# Nanobody mutations against a molybdopterin synthase sulfur carrier subunit

The target was the sulfur carrier subunit of molybdopterin synthase from Subtercola, a small protein of molybdenum cofactor biosynthesis. The site comprised a largely hydrophobic patch of strand residues, neighbouring loops and the C-terminal tail. Every target–binder complex was modelled, and all binding outcomes are predictions, not measurements.

Target sequence: MDARSQAVTEGADGRSRVGVRVRYFAAAKAAAGVAEEVCEVGDGSTIDALLGEAGLGGHPVLGRSTFLVNGVATTDRAHLLRDADQLDVLPPFAGG

Starting nanobody, numbered sequentially along the chain: QVQLQESGGGLVQAGGSLRLSCAASGSIKLIANTGWYRQAPGKEREQVAGINVAGSTNYADSVKGRFTISRDNDTVYLQMNSLKPEDTAVYYCAAEIILRSEPSELNKYWGQGTQVTVSS

Folding the sequences together gives this model.
């Protein structure tokens, strides 16, 4: 009886797992240590939750960053992400 | 490759107004953050105003309530009202830009500067 094992392959929170493409620019790239990655998160995770899972939760540079979701600008870290979304992380305007 | 062209500077009497413009041209994928800086003789360059890709603005304390930054596609503006002699400086446009040829890089570019002179 192996039909029940497929129901337990979902994430711990019962949400489907999705891949979000993340691209980091400038100081955000330095903070992340990579230029881009695919983050696997639960469907409908927020930008804030994704950054936390990427090990960037609470990072000062990211706290003031602007984001593009599929090319659309937002500063709302509660914005919900879907499978195959493109997230661009743009750090704040540096002086000089 | 990328060009930032400033205009609108000049000589004005104290209490007057000027509007600076900065147009970006080139093979640009995205203009992210933009802003205006100024440098008076013998002083360090300082940010006067900034505006991010989402339209959020910030200002130096010395110009709050007198200057207004705005952007329209690939052009950024600085409306300067109630000008004082202390505002005399070379004003520079700056922008952080992603080029089509380097879509993973965000680099900062500067205009050549425009003189603003406020007579007392």
């Amino acid at each position: 009886m192996d039909a029940r094992s497929q129901a337990v392959t979902e994430g711990a929170d019962g949400r489907s797992r999705v891949g979000v493409r993340v691209r980091y620019f400038a100081a955000a790239k330095a903070a992340a240590g990579v230029a881009e990655e695919v983050c696997e998160v639960g469907d409908g995770s927020t930008i804030d939750a994704l950054l936390g899972e990427a090990g960037l939760g609470g990072h000062p540079v990211l706290g003031r960053s602007t984001f593009l979701v599929n090319g659309v600008a937002t500063t709302d870290r509660a914005h919900l992400l879907r499978d195959a979304d493109q997230l661009d992380v743009l750090p704040p305007f540096a002086g000089g | 490759q990328v060009q930032l062209q400033e205009s609108g500077g000049g000589l004005v009497q104290a209490g007057g107004s000027l509007r600076l413009s900065c147009a970006a041209s080139g093979s640009i994928k995205l203009i992210a953050n933009t802003g205006w800086y100024r440098q008076a003789p013998g002083k360090e360059r300082e940010q006067v105003a900034g505006i991010n890709v989402a339209g959020s603005t910030n200002y130096a304390d010395s110009v709050k309530g007198r200057f207004t930054i705005s952007r329209d596609n690939d052009t950024v503006y600085l409306q300067m009202n109630s000008l004082k002699p202390e505002d005399t400086a070379v004003y520079y446009c700056a922008a952080e830009i992603i080029l089509r040829s380097e879509p993973s890089e965000l680099n900062k570019y500067w205009g050549q500067g425009t003189q603003v002179t406020v007579s007392s």

Initially, the binder's CDR3 lay against target F25 through I98 and L106, and against target F93 through E96 and K108. CDR1 and framework residue Y37 also met the tail, while CDR2 reached target T66 and A73.

## Round 1: E96D and L106Y

The CDR3 mutations E96D and L106Y were together predicted to be beneficial. L106 had packed only on target F25. Y106 also reached A26, L90, P91 and F93, and hydrogen-bonded to the backbone of L90 and P91. The shorter D96 kept the packing of E96 on target F93 and added a hydrogen bond to its backbone.

The pose shifted, bringing binder A32 onto target T66 and binder I98 onto target L90. Binder K29 left the like-charged target R23, and binder N33 lost its contacts with the tail. The gain could not be divided between the mutations, and both were carried forward.

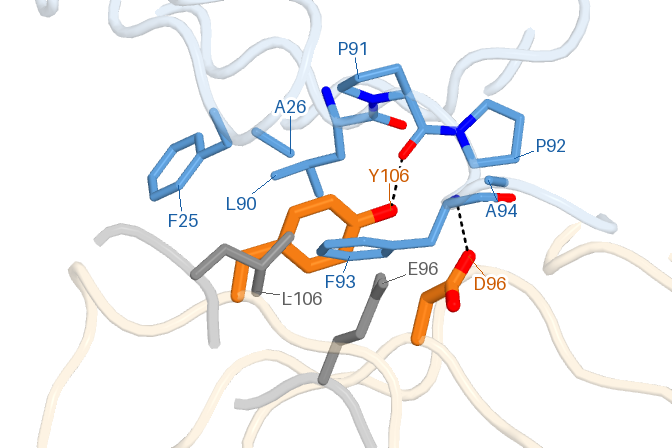
L106Y and E96D near target F25, L90, P91 and F93, with old side chains in gray, new ones in orange and target residues in blue. Each close-up shows one of several predicted models, with close polar atoms joined by dashes; the text follows the consensus of the predictions, so the two can differ.

## Round 2: D96N

D96N had a strongly negative predicted effect, and no reliable complex emerged. Asparagine nearly matches aspartate in shape but is uncharged, which suggested that the carboxylate mattered, perhaps as a stronger hydrogen-bond acceptor for the target F93 backbone.

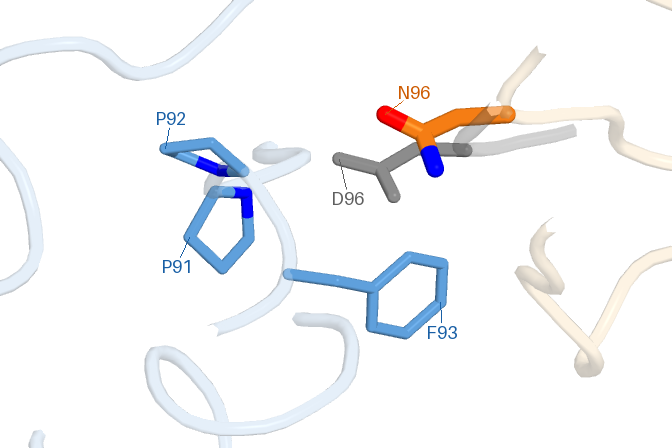
D96N beside target P91, P92 and F93.

## Round 3: D96G and P103S

Combining D96G with P103S in CDR3 gave a far poorer predicted binder that could not be placed with confidence. Glycine removed the side chain that engaged target F93, while P103 had only grazed target F25. Both changes could also have loosened the loop, so neither could be blamed alone.

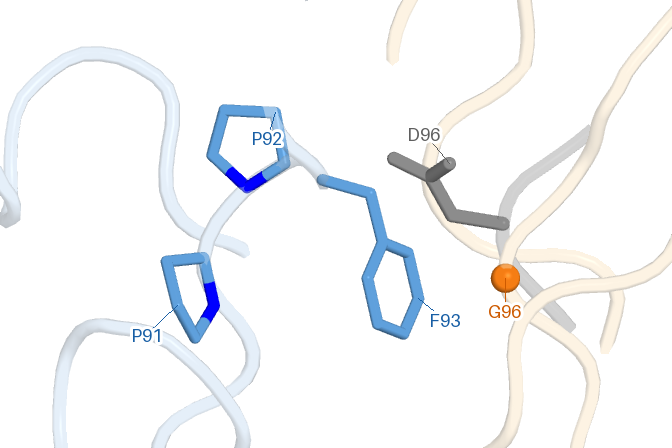
D96G with target P91, P92 and F93.

## Round 4: Y106R

Y106R was predicted to be highly deleterious, leaving the binding mode uncertain. Arginine is long and can donate hydrogen bonds, but its flexible, charged side chain was probably ill suited to the hydrophobic surface that tyrosine had covered between target F25 and F93.

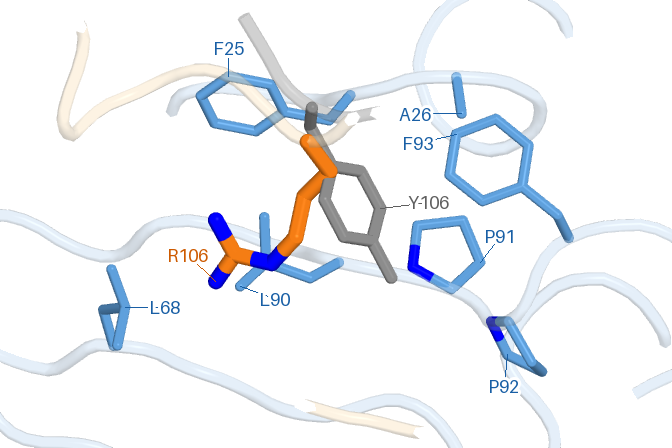
Y106R laid onto the earlier design's pose, among target F25, L90, P91 and F93.

## Round 5: S104D and Y106P

The variant carrying S104D and Y106P was far inferior by the score and had no dependable pose. S104 had made only marginal contact with target F25. Proline removed the ring and hydroxyl of Y106 and restricted the CDR3 backbone, a likely cause, although the added charge at 104 may have contributed.

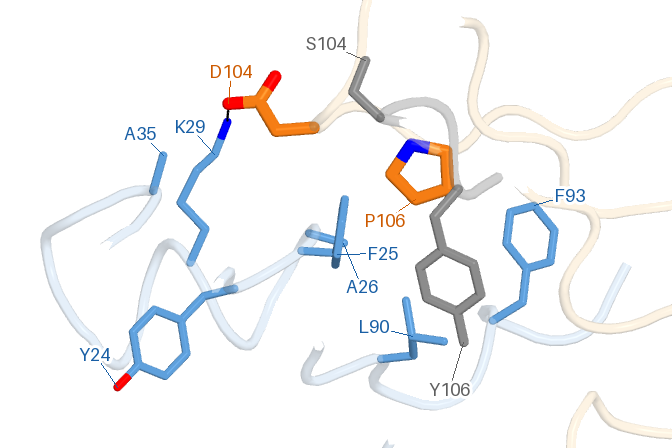
Y106P and S104D near target F25, A26, L90 and F93.

## Round 6: A32Y

In CDR1, A32Y had a large negative predicted effect, with no convincing complex. The alanine methyl group had rested against target T66, and there may have been too little room for an aromatic ring.

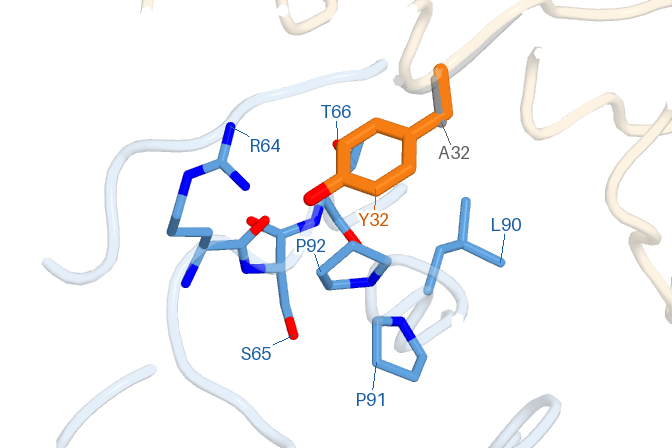
A32Y overlaid on the earlier design's pose, near target R64, T66 and L90.

## Round 7: Y106I

Y106I produced a poorer predicted binder. Isoleucine still packed on target F25, A26 and P91, but lost the contacts with L90 and F93 and the backbone hydrogen bonds of tyrosine. The pose shifted: binder N33 returned to the tail and binder N52 bonded to target T66, while the D96 hydrogen bond and the packing of A32 and I98 gained in round 1 disappeared. Hydrophobicity alone evidently could not replace tyrosine.

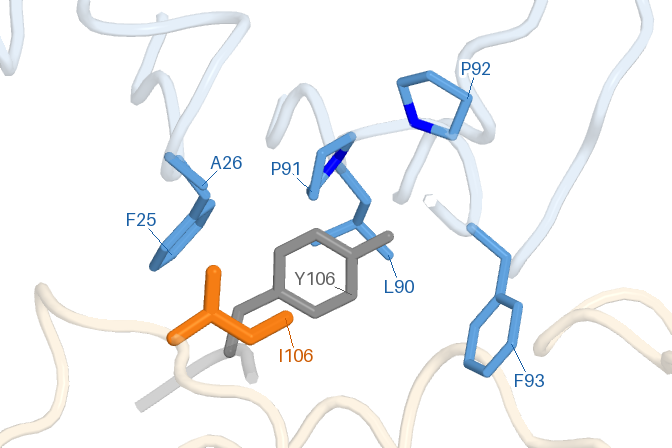
Y106I against target F25, A26 and P91.

## Round 8: Y106M

Y106M was predicted to be deleterious. Methionine retained packing only on target F25 and P91, without hydrogen bonds. The pose moved and gave up the same D96, A32 and I98 contacts as with isoleucine. Binder N33 regained the tail, but binder K29 again approached target R23. Y106 therefore appeared to help position the whole nanobody.

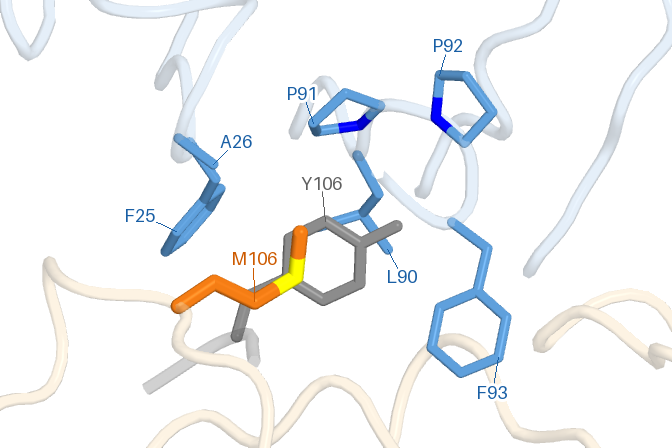
Y106M against target F25 and P91.

## Round 9: D96I

With D96I, the design was much inferior by the score and lacked a trustworthy pose. A nonpolar side chain might seem a good neighbour for target F93, but isoleucine cannot make the hydrogen bond that aspartate formed with its backbone.

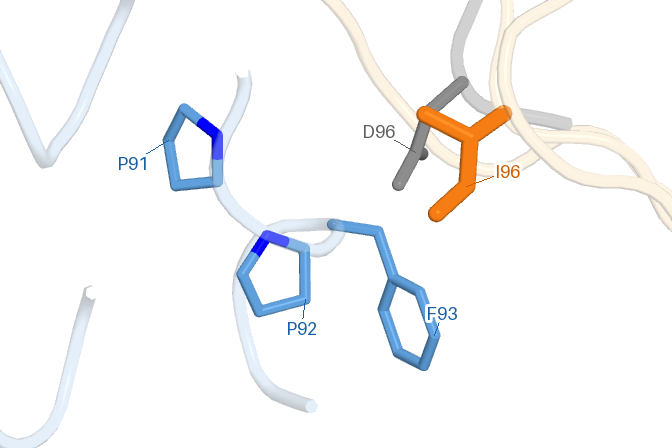
D96I next to target P91, P92 and F93.

## Round 10: Y106G

The predicted effect of Y106G was strongly negative, and the complex became uncertain. Removing the side chain presumably left the surface around target F25, L90 and P91 uncovered and made CDR3 more flexible.

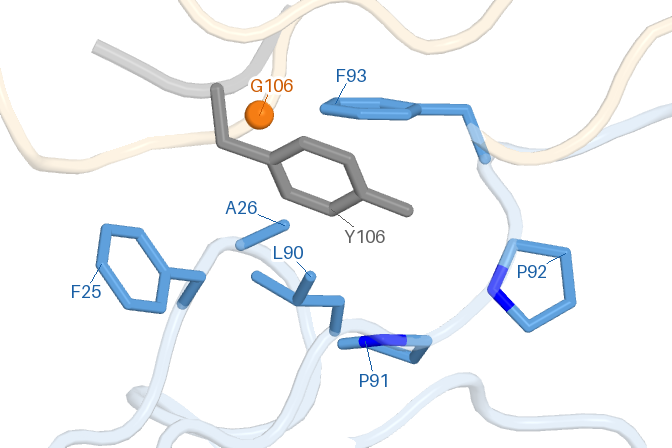
Y106G placed on the earlier design's pose, facing target F25, L90, P91 and F93.

## Round 11: D96W

D96W yielded a much poorer predicted binder with no well-defined placement. Tryptophan offered an aromatic partner for target F93, but it lacks the carboxylate and was probably too large for the space that aspartate had occupied.

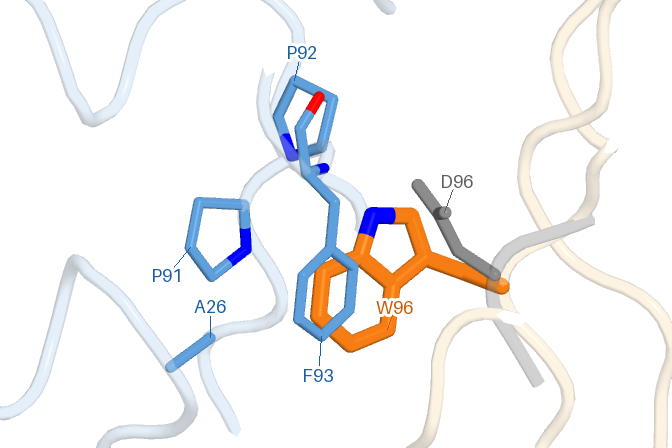
D96W superimposed on the earlier design's pose, near target A26, P91, P92 and F93.

## Round 12: L30W and K108W

L30W in CDR1 and K108W in CDR3 were jointly predicted to be very deleterious, and no credible pose was found. L30 had packed on target A73, and K108 on target F93. Either bulky indole could have crowded an existing contact, but their effects were not separated.

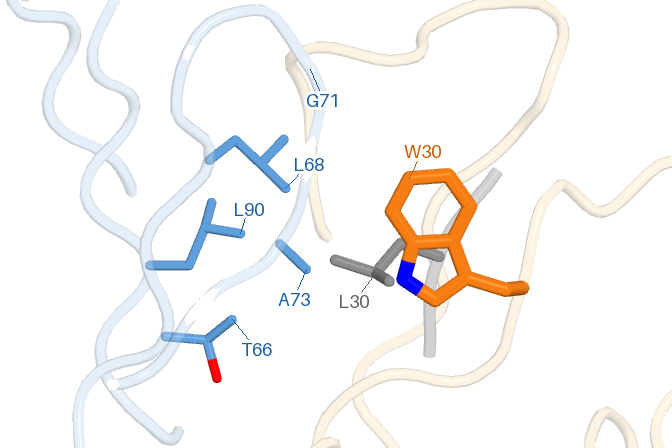
L30W laid onto the earlier design's pose, near target T66, L68 and A73.

## Round 13: N52V

The CDR2 mutation N52V was far inferior by the score, with no reliable binding mode. N52 had scarcely contacted target T75, so the contacts did not explain so large a loss. A branched, nonpolar residue may have disturbed the loop or its polar surroundings.

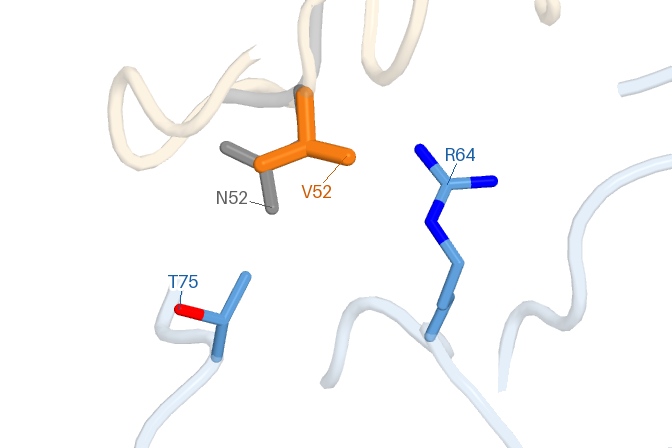
N52V overlaid on the earlier design's pose, near target R64 and T75.

## Round 14: N52D

N52D gave a better predicted binder and was retained. Like asparagine, aspartate only brushed target T75, but binder N33 gained a hydrogen bond to the backbone of target R64. The benefit thus seemed indirect. A negative charge near that arginine may also have helped, although no salt bridge was seen.

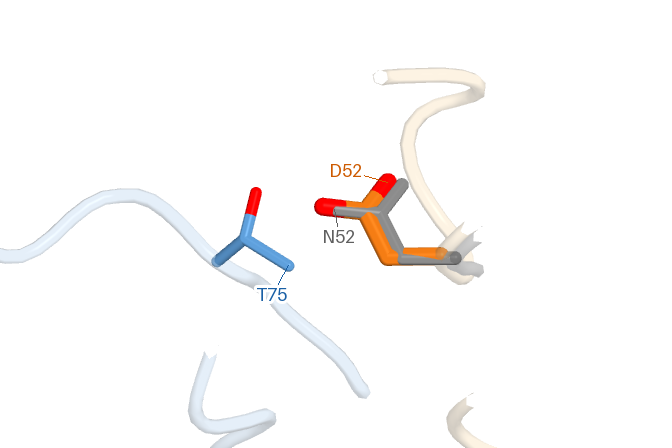
N52D beside target T75.

## Round 15: Y106L

Y106L, which restored the starting residue, was predicted to be strongly deleterious and left no convincing pose. Leucine lacks the reach and hydroxyl with which tyrosine engaged target L90, P91 and F93. It had supported a pose alongside the original E96 and N52, so its tolerance apparently depended on the rest of the binder.

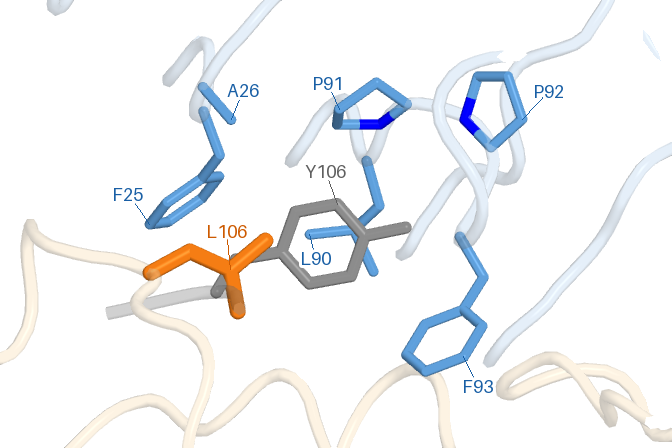
Y106L with target F25, L90, P91 and F93.

## Round 16: D52Q

D52Q had a negative predicted effect. Whereas aspartate had hardly met the target, the longer glutamine packed on target R64 and hydrogen-bonded to its backbone. However, binder N33 lost its own bond to that backbone. The new contacts apparently did not compensate for losing this bond, the negative charge, or both.

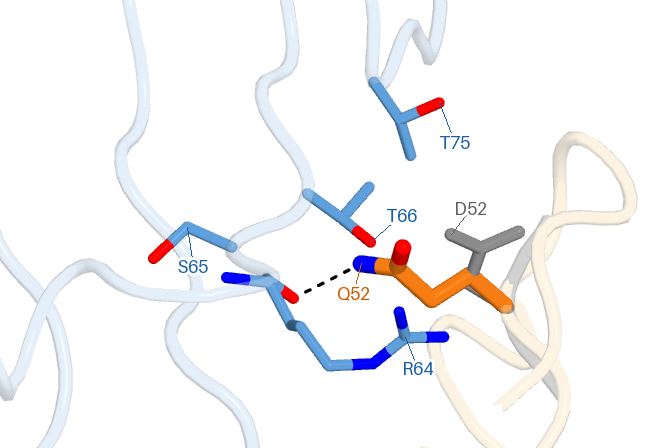
D52Q near target R64, T66 and T75.

## Round 17: D96L

The D96L variant was a far poorer predicted binder and could not be positioned reliably. Leucine branches like aspartate but has neither charge nor hydrogen-bonding groups on its side chain. This reinforced the inference that the contact with target F93 needed a carboxylate.

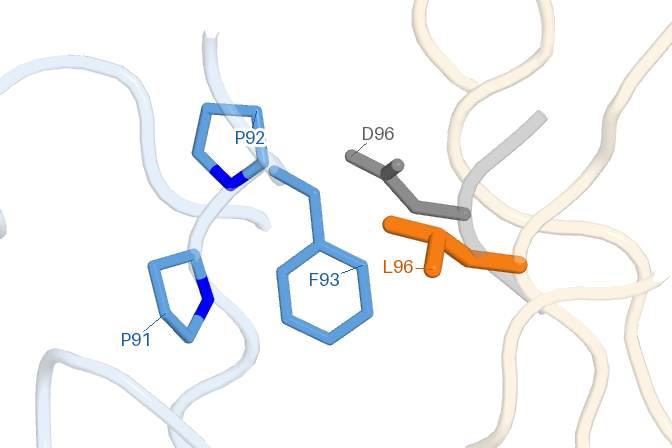
D96L alongside target P91, P92 and F93.

## Round 18: N58Q and N107L

N58Q in CDR2 with N107L in CDR3 was markedly inferior by the score. N58 had packed on target R64, which glutamine only grazed, while position 107 stayed at the fringe of target F93. Binder V53 gained packing on target A73, but binder N33 lost its contacts with R64 and P92, and Y106 no longer packed on A26. A weakened hold around target R64 was a plausible cause, though neither mutation was tested alone.

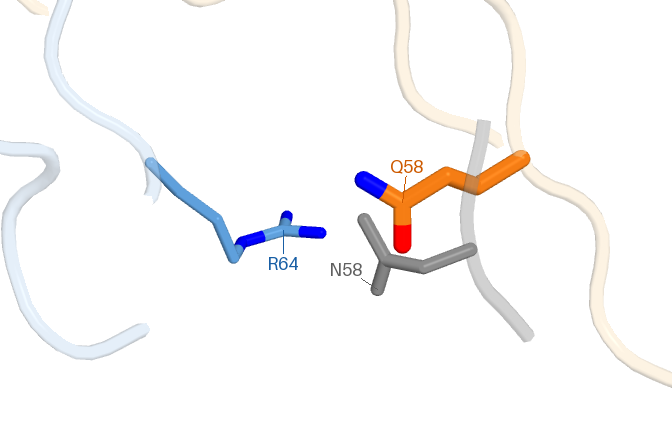
N58Q beside target R64.

## Round 19: I98Y

I98Y in CDR3 was predicted to be beneficial and was kept. Isoleucine had packed only on target L90. Tyrosine extended across F25, L68 and L90 and hydrogen-bonded to R23 and D88, its ring suiting the hydrophobic strand surface and its hydroxyl the adjoining charged residues. Binder S104 also settled onto target F25, while packing of binder N33 on P92 and binder A54 on T75 was lost.

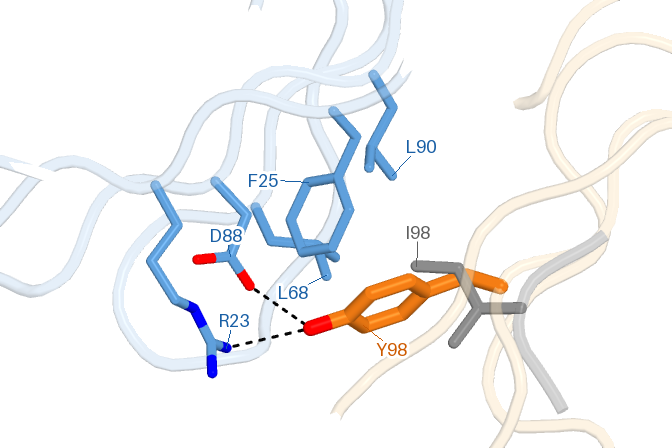
I98Y among target R23, F25, L68, D88 and L90.

## What the predictions favor

The best design overall came from round 19 and carried N52D, E96D, I98Y and L106Y. It was a far better predicted binder than the starting nanobody, with a confidently modelled interface.

Final sequence: QVQLQESGGGLVQAGGSLRLSCAASGSIKLIANTGWYRQAPGKEREQVAGIDVAGSTNYADSVKGRFTISRDNDTVYLQMNSLKPEDTAVYYCAADIYLRSEPSEYNKYWGQGTQVTVSS

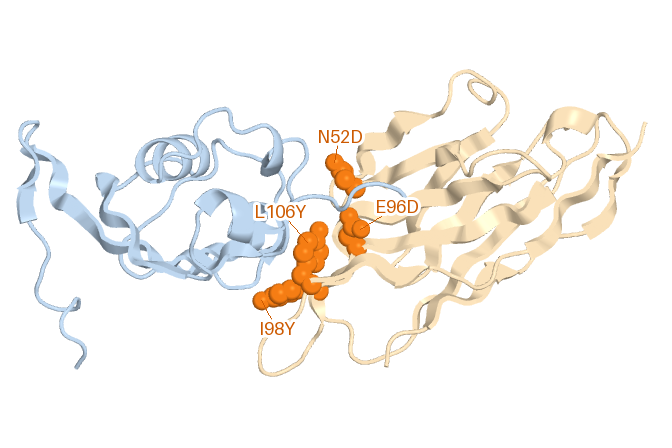
The whole final complex, with the target in pale blue, the binder in pale orange and side chains that differ from the start as orange spheres.

The predictions favored a CDR3 that combined aromatic packing with well-placed hydrogen bonds. Tyrosine at binder position 106 spanned target F25 to F93 and bonded to the L90 and P91 backbone. Tyrosine at 98 covered target F25, L68 and L90 while reaching R23 and D88. Position 96 favored a short, acidic side chain against the target F93 backbone.

Around this core, aspartate was preferred at binder position 52, accompanied by the bond from binder N33 to target R64. A small residue suited position 32 against target T66. Binder L30 packed on target L68 and A73, and binder Y37, K108 and W110 lined the tail, although their individual importance was not established.

The predictions argued against uncharged residues at 96, aliphatic, basic or very small residues at 106, valine or glutamine at 52, and added bulk at 32. Extra hydrophobic surface was best avoided where it came at the cost of a polar anchor.